The target is the PTS system maltose-specific EIICB component from Actinomycetaceae.

Target sequence: METASLLLQSLGGTSNIQDIEPCMLRIRIEVKSPEKVDDTGLRLPEVLAVVRSGHVIQLVLGAGAGKIALQMLHLCLPHGVSAGTQRSVSHALL

Starting nanobody, numbered sequentially along the chain: EVQLLESGGGEVQPGGSLRLSCAASGFNFRYSPMHWYRQAPGKQREWVSTILDEEYIDYASSVKGRFTISRDNAKNTLYLQMSSLRAEDTAVYYCAKARFLFVESGSLYYWGQGTLVTVKP

Computed backbone of the complex, before any changes:
């Protein structure tokens, strides 16, 4: 949890996160504003490499990538009923 | 590309049960929050339930206690177990994946084609 929180802080906070996708030993993060990302803050001991391309940041974390990604997702998702009842629906139907 | 296909809809009597399924492909299903929505005739599409994992499950108040969302990550399949069905549960049910984790006004979702649930009076 501490690692996930520190990574999100360095990625510009939970409001800056658009997507989190772990794959194998990496976490792929898409951010809204790349200028809010603190590269130095991302280089935690668990982070073996940081690769940036535009709005996409990939963190190489090794075997724990999936666990850390879930912890990040839990911190990003809304909590409680009131957050759930405010969800909007896109008109991209059928 | 993201593909979602719902199944399991049908006709049922009040108080009955149905289990809906959603086959998913084209994205990392295990780490994606998944949603059920429904749309009754003449009404706007409404949120029903959301799941990420066992520690993040939420329901609309109208279905809480009667519906159970679950997922099988090995099969890339989302489920909705519906019990104690009522006439007002009649709707087309949609499986959904948000394009972005944070959903603001005007947010985009990927939708399936839907599966019809009819609860006969």
């Amino acid at each position: 949890m501490e690692t996930a929180s520190l990574l999100l802080q360095s990625l510009g906070g939970t409001s800056n996160i658009q997507d989190i996708e772990p794959c194998m030993l990496r976490i792929r993060i898409e951010v809204k504003s790349p200028e809010k990302v603190d590269d130095t803050g991302l280089r935690l001991p668990e982070v073996l490499a940081v690769v940036r391309s535009g709005h996409v940041i990939q963190l190489v974390l090794g075997a724990g990538a999936g666990k850390i990604a879930l912890q990040m997702l839990h911190l990003c998702l809304p909590h409680g009923v009131s957050a759930g009842t405010q969800r909007s629906v896109s008109h991209a139907l059928l | 590309e993201v593909q979602l296909l719902e199944s399991g809809g049908g006709e049922v009597q009040p108080g009955g049960s149905l289990r809906l399924s959603c086959a998913a492909s084209g994205f990392n299903f295990r780490y994606s929050p998944m949603h059920w929505y429904r749309q009754a005739p003449g009404k706007q599409r409404e949120w029903v339930s959301t799941i990420l994992d066992e520690e993040y499950i939420d329901y609309a108040s109208s279905v809480k206690g009667r519906f159970t969302i679950s997922r099988d990550n090995a099969k890339n399949t989302l489920y909705l177990q519906m019990s104690s069905l009522r006439a007002e549960d009649t709707a087309v049910y949609y499986c959904a994946k948000a394009r972005f984790l944070f959903v603001e006004s005007g947010s985009l979702y990927y939708w399936g084609q839907g599966t019809l649930v009819t609860v006969k009076p």

All structures and outcomes here are computed predictions, not laboratory measurements.

## Round 1: Arg99

The variant with tyrosine in place of the binder's Arg99 is predicted to engage the target far less strongly than the starting design, our first baseline. This CDR3 arginine has no steady target contact, and the variant cannot be placed reliably, so contacts do not explain the loss. Arg99 stays.

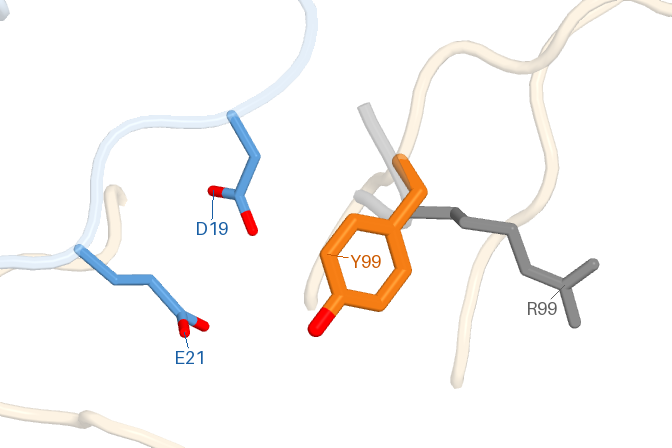
Tyrosine (orange) in place of Arg99 (gray), laid onto the baseline pose near target Asp19 and Glu21 (blue). The close-ups each come from a single predicted structure, whose polar contacts are dashed; the text goes by what most predictions agree on, which may be fewer bonds.

## Round 2: Phe100 and Gly106

It would seem that tyrosine in place of Phe100, with methionine in place of Gly106, leaves the binder's predicted affinity higher. Tyr100 rests against target Gln18 as phenylalanine did, while Met106 gives up glycine's faint contact with target Ser88. The pose shifts, packing binder Asp53 against target His74 and parting binder Leu101 from target Ile20. Neither substitution can be credited alone, and both enter the baseline.

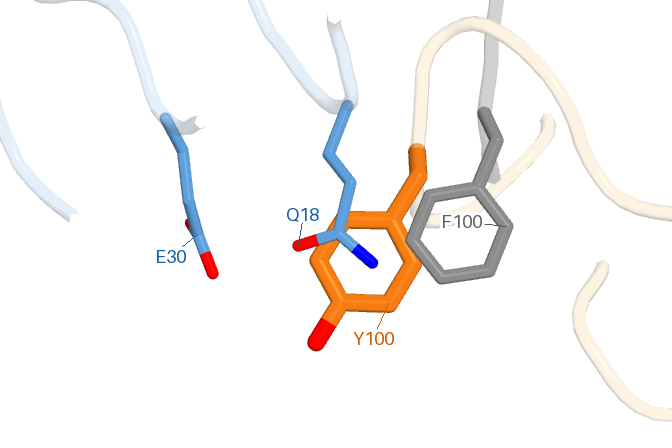
Tyrosine in place of Phe100, with target Gln18 and Glu30.

## Round 3: Glu55 and Tyr56

With threonine in place of Glu55 and leucine in place of Tyr56, the binder is predicted to perform worse than the baseline. Position 55 grazes target His74 either way. Leu56 lies against target His74 and Leu77, but lacks tyrosine's packing and backbone hydrogen bond to target Pro78, a plausible source of the loss. Neither CDR2 substitution is kept.

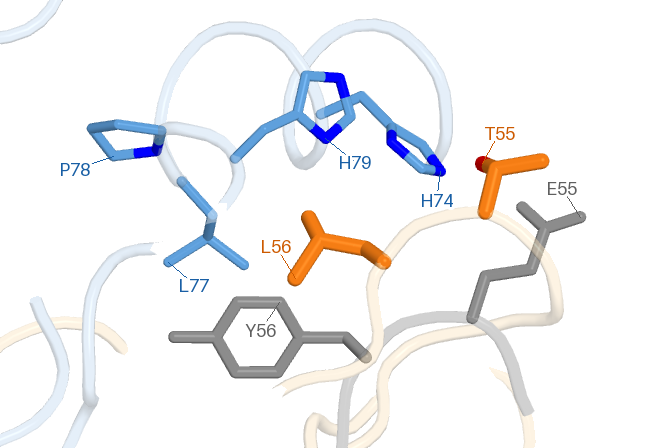
Leucine in place of Tyr56 and threonine in place of Glu55, with target His74, Leu77 and Pro78.

## Round 4: Asp53

Leucine in place of the binder's Asp53 is estimated to diminish binding greatly. The aspartate touches target His74 and forms a hydrogen bond with it, while the variant has no dependable pose. Leucine is similar in size but its side chain cannot hydrogen-bond, which suggests that the polar pairing matters. Asp53 stays.

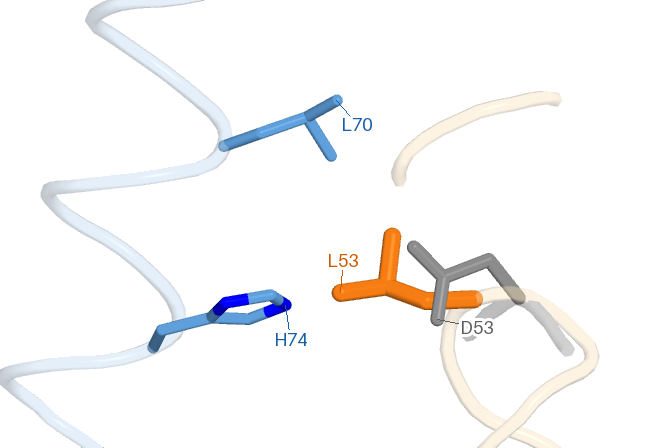
Leucine in place of Asp53, with target Leu70 and His74.

## Round 5: Tyr31

Swapped into the baseline, glutamine in place of Tyr31 severely impairs predicted binding. This CDR1 ring lies against target Pro22, Gly66 and Leu70, a largely nonpolar patch. A flexible, polar glutamine probably covers that surface poorly, though there is no trustworthy variant pose to check. The baseline keeps tyrosine.

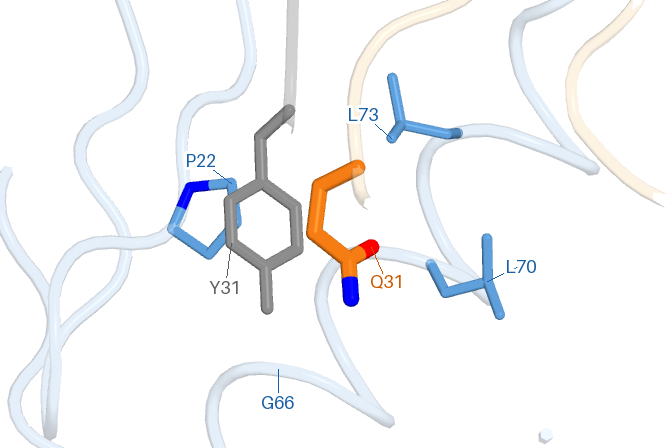
Glutamine in place of Tyr31, with target Pro22, Gly66 and Leu70.

## Round 6: Glu55

Leucine in place of the binder's Glu55 is predicted to preserve the baseline's affinity. Both side chains only brush target His74, and a shift in pose removes binder Asp53's packing against that histidine at no evident cost. This tolerance points to position 56 as the likelier cause of the loss in round 3. Leucine is not carried forward.

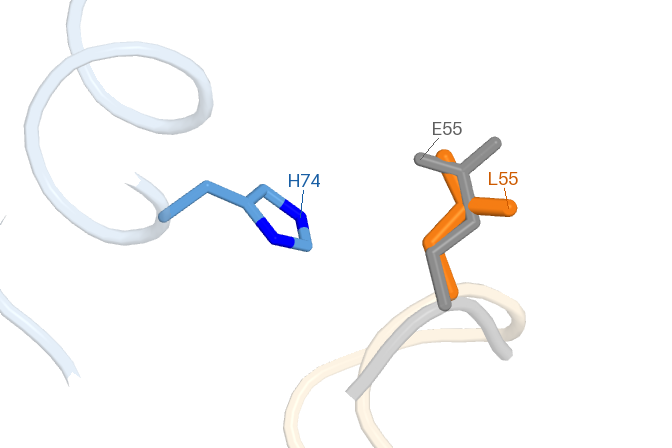
Leucine in place of Glu55, with target His74.

## Round 7: Tyr31 and Glu55

The binder with lysine in place of Tyr31 and aspartate in place of Glu55 is modelled to engage the target far less strongly than the baseline. No reliable pose emerges. Since position 55 has little contact and tolerates leucine, the likelier problem is trading a ring for a charge beside target Pro22 and Leu70. Both substitutions are dropped.

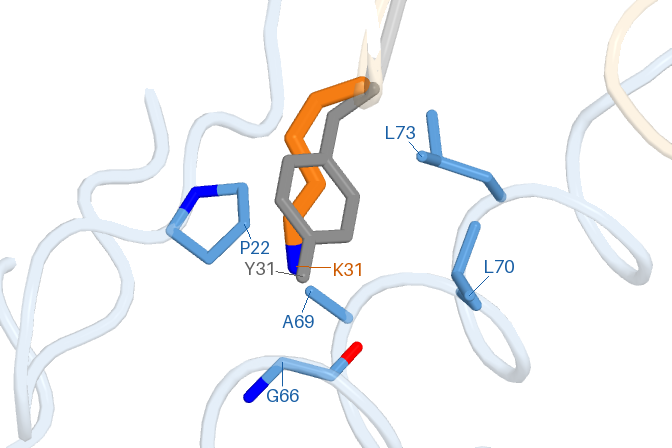
Lysine in place of Tyr31, laid onto the baseline pose near target Pro22, Gly66 and Leu70.

## Round 8: Asp53 and Leu101

Serine in place of Asp53, with tyrosine in place of Leu101, appears to leave the binder's computed affinity much lower. In the baseline, Asp53 bonds to target His74, while Leu101 pairs its backbone with target Gln18 and nestles against target Leu73 and Cys76. Serine may be too short and tyrosine too bulky, but the variant's pose is uncertain and the effects cannot be separated. The baseline stands.

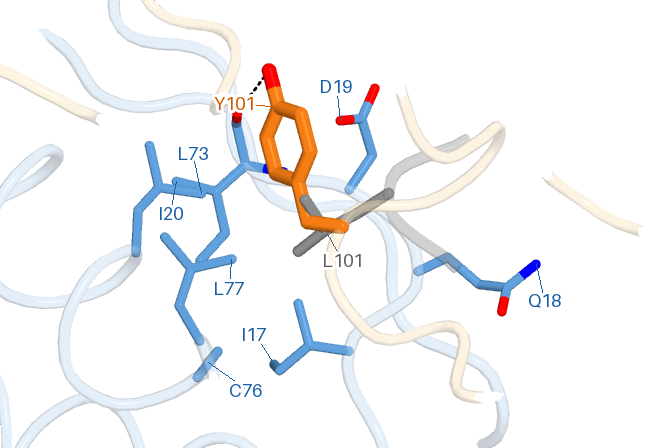
Tyrosine in place of Leu101, with target Gln18, Leu73 and Cys76.

## Round 9: Tyr100 and Phe102

With arginine in place of Tyr100 and leucine in place of Phe102, the binder is expected to perform on a par with the baseline. In a shifted pose, Arg100 keeps the packing against target Gln18, adding a hydrogen bond to it and a salt bridge to target Glu30. Leu102, like phenylalanine, makes only glancing contacts. The cost of stripping water from charged groups may offset the new bonds. Neither substitution is kept.

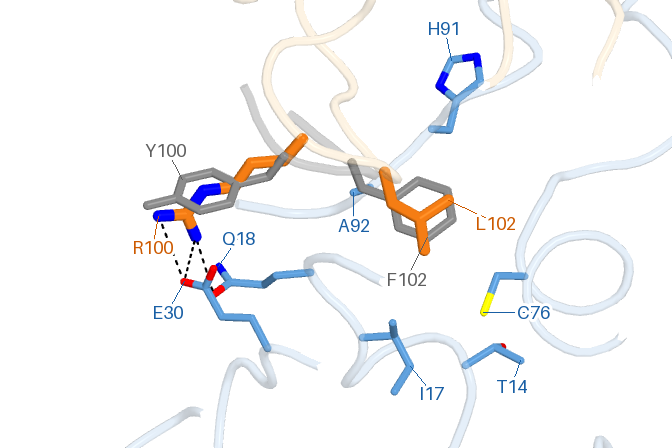
Leucine in place of Phe102 and arginine in place of Tyr100, with target Thr14, Gln18 and Glu30.

## Round 10: Phe102

Histidine in place of the binder's Phe102 is estimated to boost binding. Phenylalanine only skims target Ile17, Gln18, Cys76 and Pro78. As the pose shifts, histidine settles against target Cys76 and hydrogen-bonds to the backbone of target Thr14. A smaller ring with polar nitrogens seems to suit this site because it can both pack and bond. His102 joins the baseline.

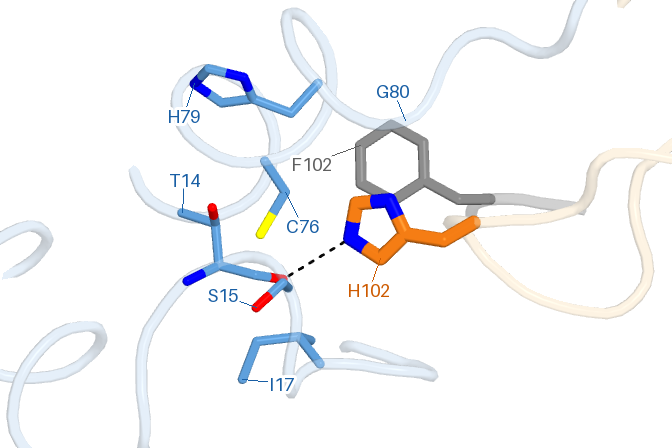
Histidine in place of Phe102, with the old binder laid onto the new pose near target Thr14 and Cys76.

## Round 11: Asp58 and Tyr109

Swapped into the baseline, asparagine in place of Asp58 and phenylalanine in place of Tyr109 boost predicted binding. The pose moves, and position 58 trades a faint contact with target Arg87 for one with target Ala83. Phe109 packs against target Leu93, whereas tyrosine had no steady partner. That nonpolar contact may explain the gain, but neither substitution is tested alone. Both are carried forward.

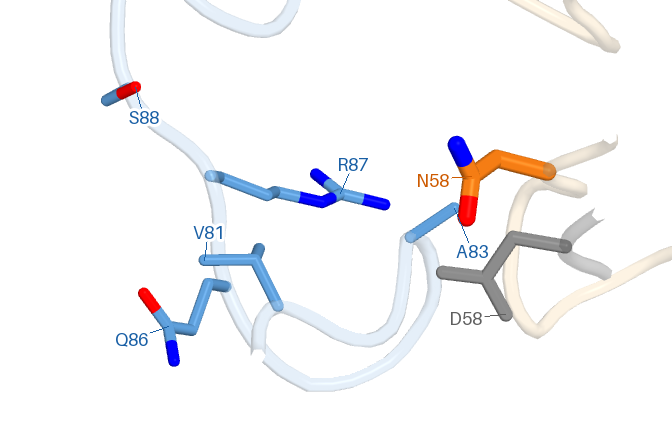
Asparagine in place of Asp58, with target Ala83 and Arg87.

## Round 12: Leu101

Asparagine in place of the binder's Leu101 is predicted to reduce affinity sharply. Asn101 still touches target Leu73 and forms hydrogen bonds with target Asp19 and Ile20, but loses the backbone pairing with target Gln18 and the packing against target Cys76. In the altered pose, binder His102 also loses its bond to target Thr14. The new polar contacts apparently cannot replace leucine's fit, and Leu101 stays.

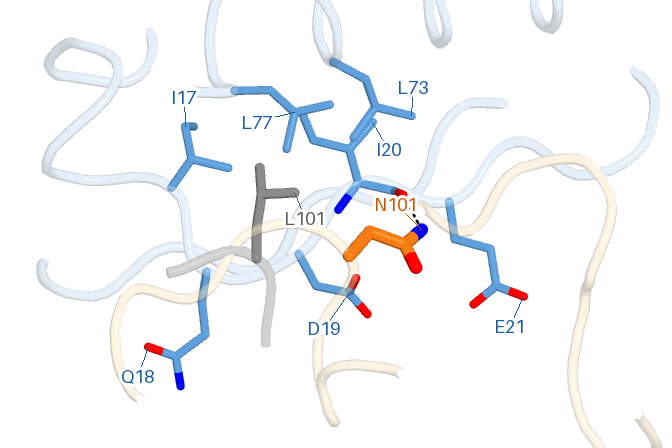
Asparagine in place of Leu101, with target Gln18, Asp19, Ile20 and Leu73.

## Round 13: Tyr56 and Glu104

The binder with serine in place of Tyr56 and methionine in place of Glu104 is predicted to engage the target far less strongly than the baseline. Tyr56 spans target Leu77, Pro78 and His79 and bonds to the Pro78 backbone, whereas serine hardly reaches the target. Met104 gains packing against target Ala92, and the shifted pose adds contacts elsewhere, but these seem not to make up for the missing tyrosine. Both substitutions are dropped.

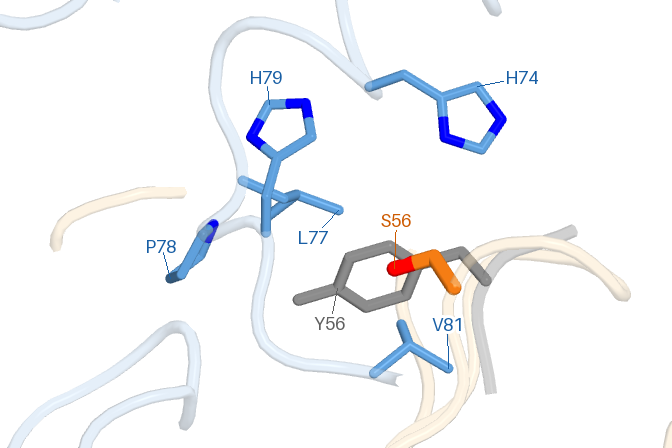
Serine in place of Tyr56, with target Leu77, Pro78 and His79.

## Round 14: Asn28 and Phe109

It would seem that tyrosine in place of Asn28, with isoleucine in place of Phe109, leaves the binder's modelled affinity lower. Tyr28 still leans on target Glu21 but lacks asparagine's hydrogen bond to the backbone of target Pro22. Ile109 keeps the contact with target Leu93. The lost bond is a plausible cause, though the change of shape at 109 may contribute. The baseline is unchanged.

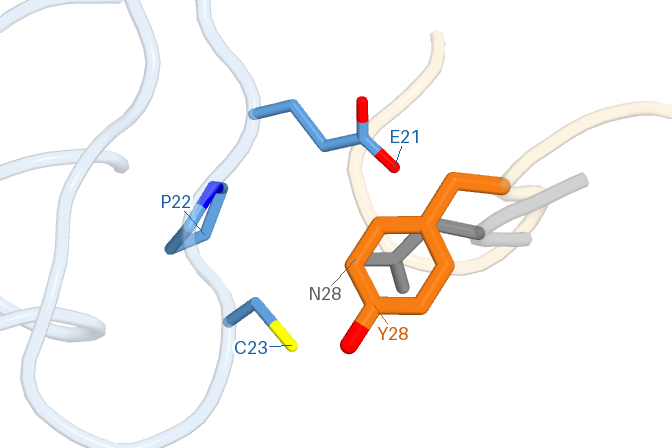
Tyrosine in place of Asn28, with target Glu21 and Pro22.

## Round 15: Leu101 and Met106

With threonine in place of Leu101 and tryptophan in place of Met106, the binder is computed to perform worse than the baseline. In a shifted pose, Thr101 keeps the backbone pairing with target Gln18 and bonds to target Asp19 and Ile20, but no longer packs against target Leu73 or Cys76. Position 106 has no steady contact either way, so lost nonpolar packing is the likelier cause. Neither substitution is kept.

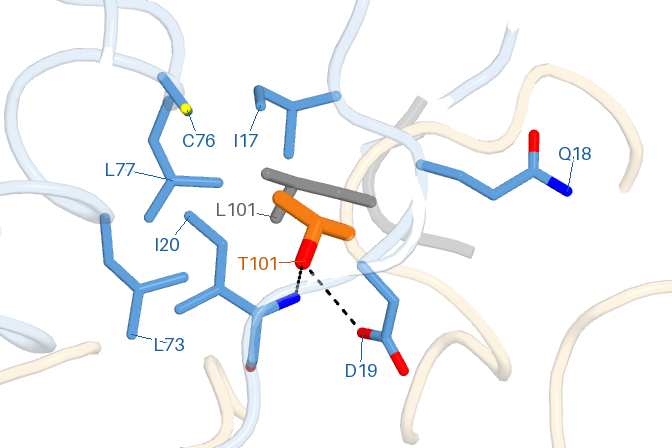
Threonine in place of Leu101, with target Gln18, Asp19, Leu73 and Cys76.

## Round 16: Tyr56

Phenylalanine in place of the binder's Tyr56 is estimated to diminish binding. The ring still meets target Leu77 and Pro78, but the bond to the Pro78 backbone and the contact with target His79 disappear. Binder Leu101 also trades target Cys76 for Asp19. Since only a hydroxyl is removed, its hydrogen bond probably contributes. Tyr56 stays.

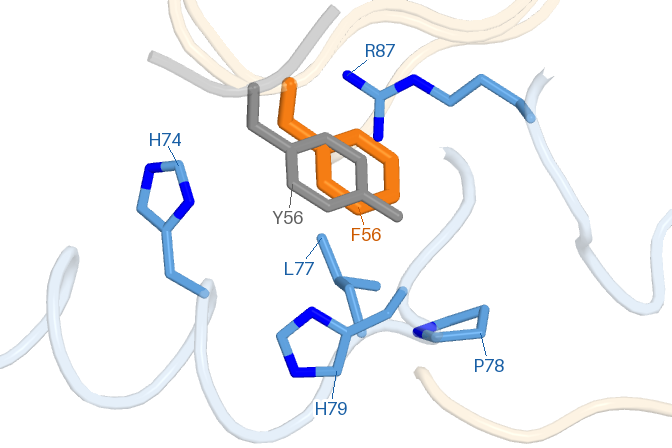
Phenylalanine in place of Tyr56, with target Leu77, Pro78 and His79.

## Round 17: Tyr59

Swapped into the baseline, glutamate in place of Tyr59 leaves predicted binding about the same. Neither residue contacts the target steadily, which fits that result, although the pose shifts and binder Tyr56 loses its packing against target Pro78. The substitution is not adopted.

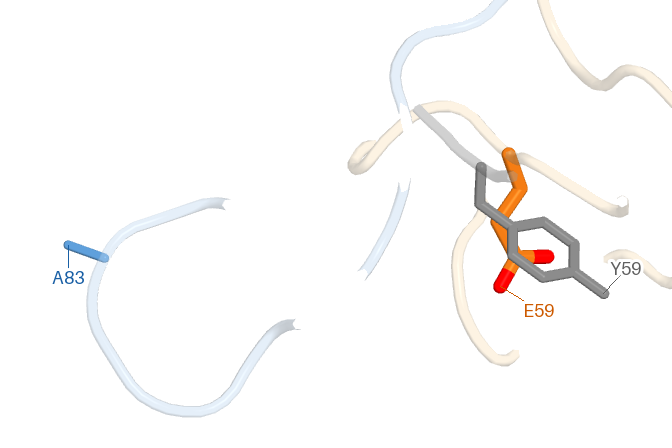
Glutamate in place of Tyr59, with target Ala83.

## What this target wants from a binder

The best design is the baseline set in round 11, carrying Asn58, Tyr100, His102, Met106 and Phe109. It is predicted to bind far better than the start, with moderate confidence in the modelled interface.

Final sequence: EVQLLESGGGEVQPGGSLRLSCAASGFNFRYSPMHWYRQAPGKQREWVSTILDEEYINYASSVKGRFTISRDNAKNTLYLQMSSLRAEDTAVYYCAKARYLHVESMSLFYWGQGTLVTVKP

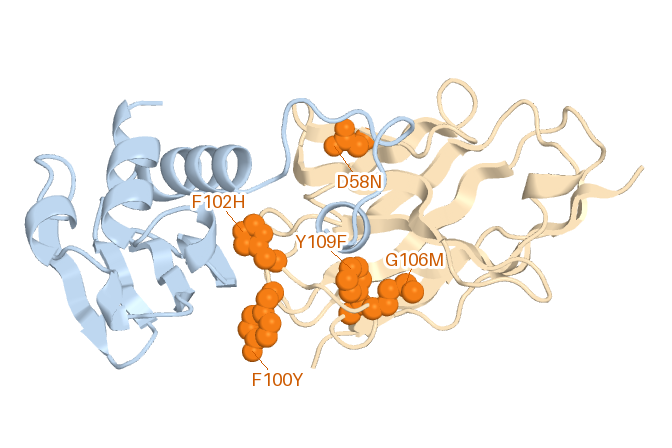
The final complex, with the target pale blue, the binder pale orange and side chains that differ from the start as orange spheres.

The predictions favor a binder anchored by Tyr31, Asp53, Tyr56 and Leu101. These supply, in turn, a ring over target Pro22 and Leu70, a hydrogen-bond partner for target His74, a ring whose hydroxyl reaches the target Pro78 backbone, and a medium-sized nonpolar side chain against target Leu73 and Cys76. Histidine is favored at binder position 102, where it bonds to target Thr14. Paired substitutions lend weaker support to a small amide at 28 and a nonpolar ring at 109, while 55 and 59 appear tolerant.

The predictions argue against flexible polar residues at binder position 31, loss of the carboxylate at 53, loss of the ring or hydroxyl at 56, and trading leucine's packing at 101 for extra hydrogen bonds.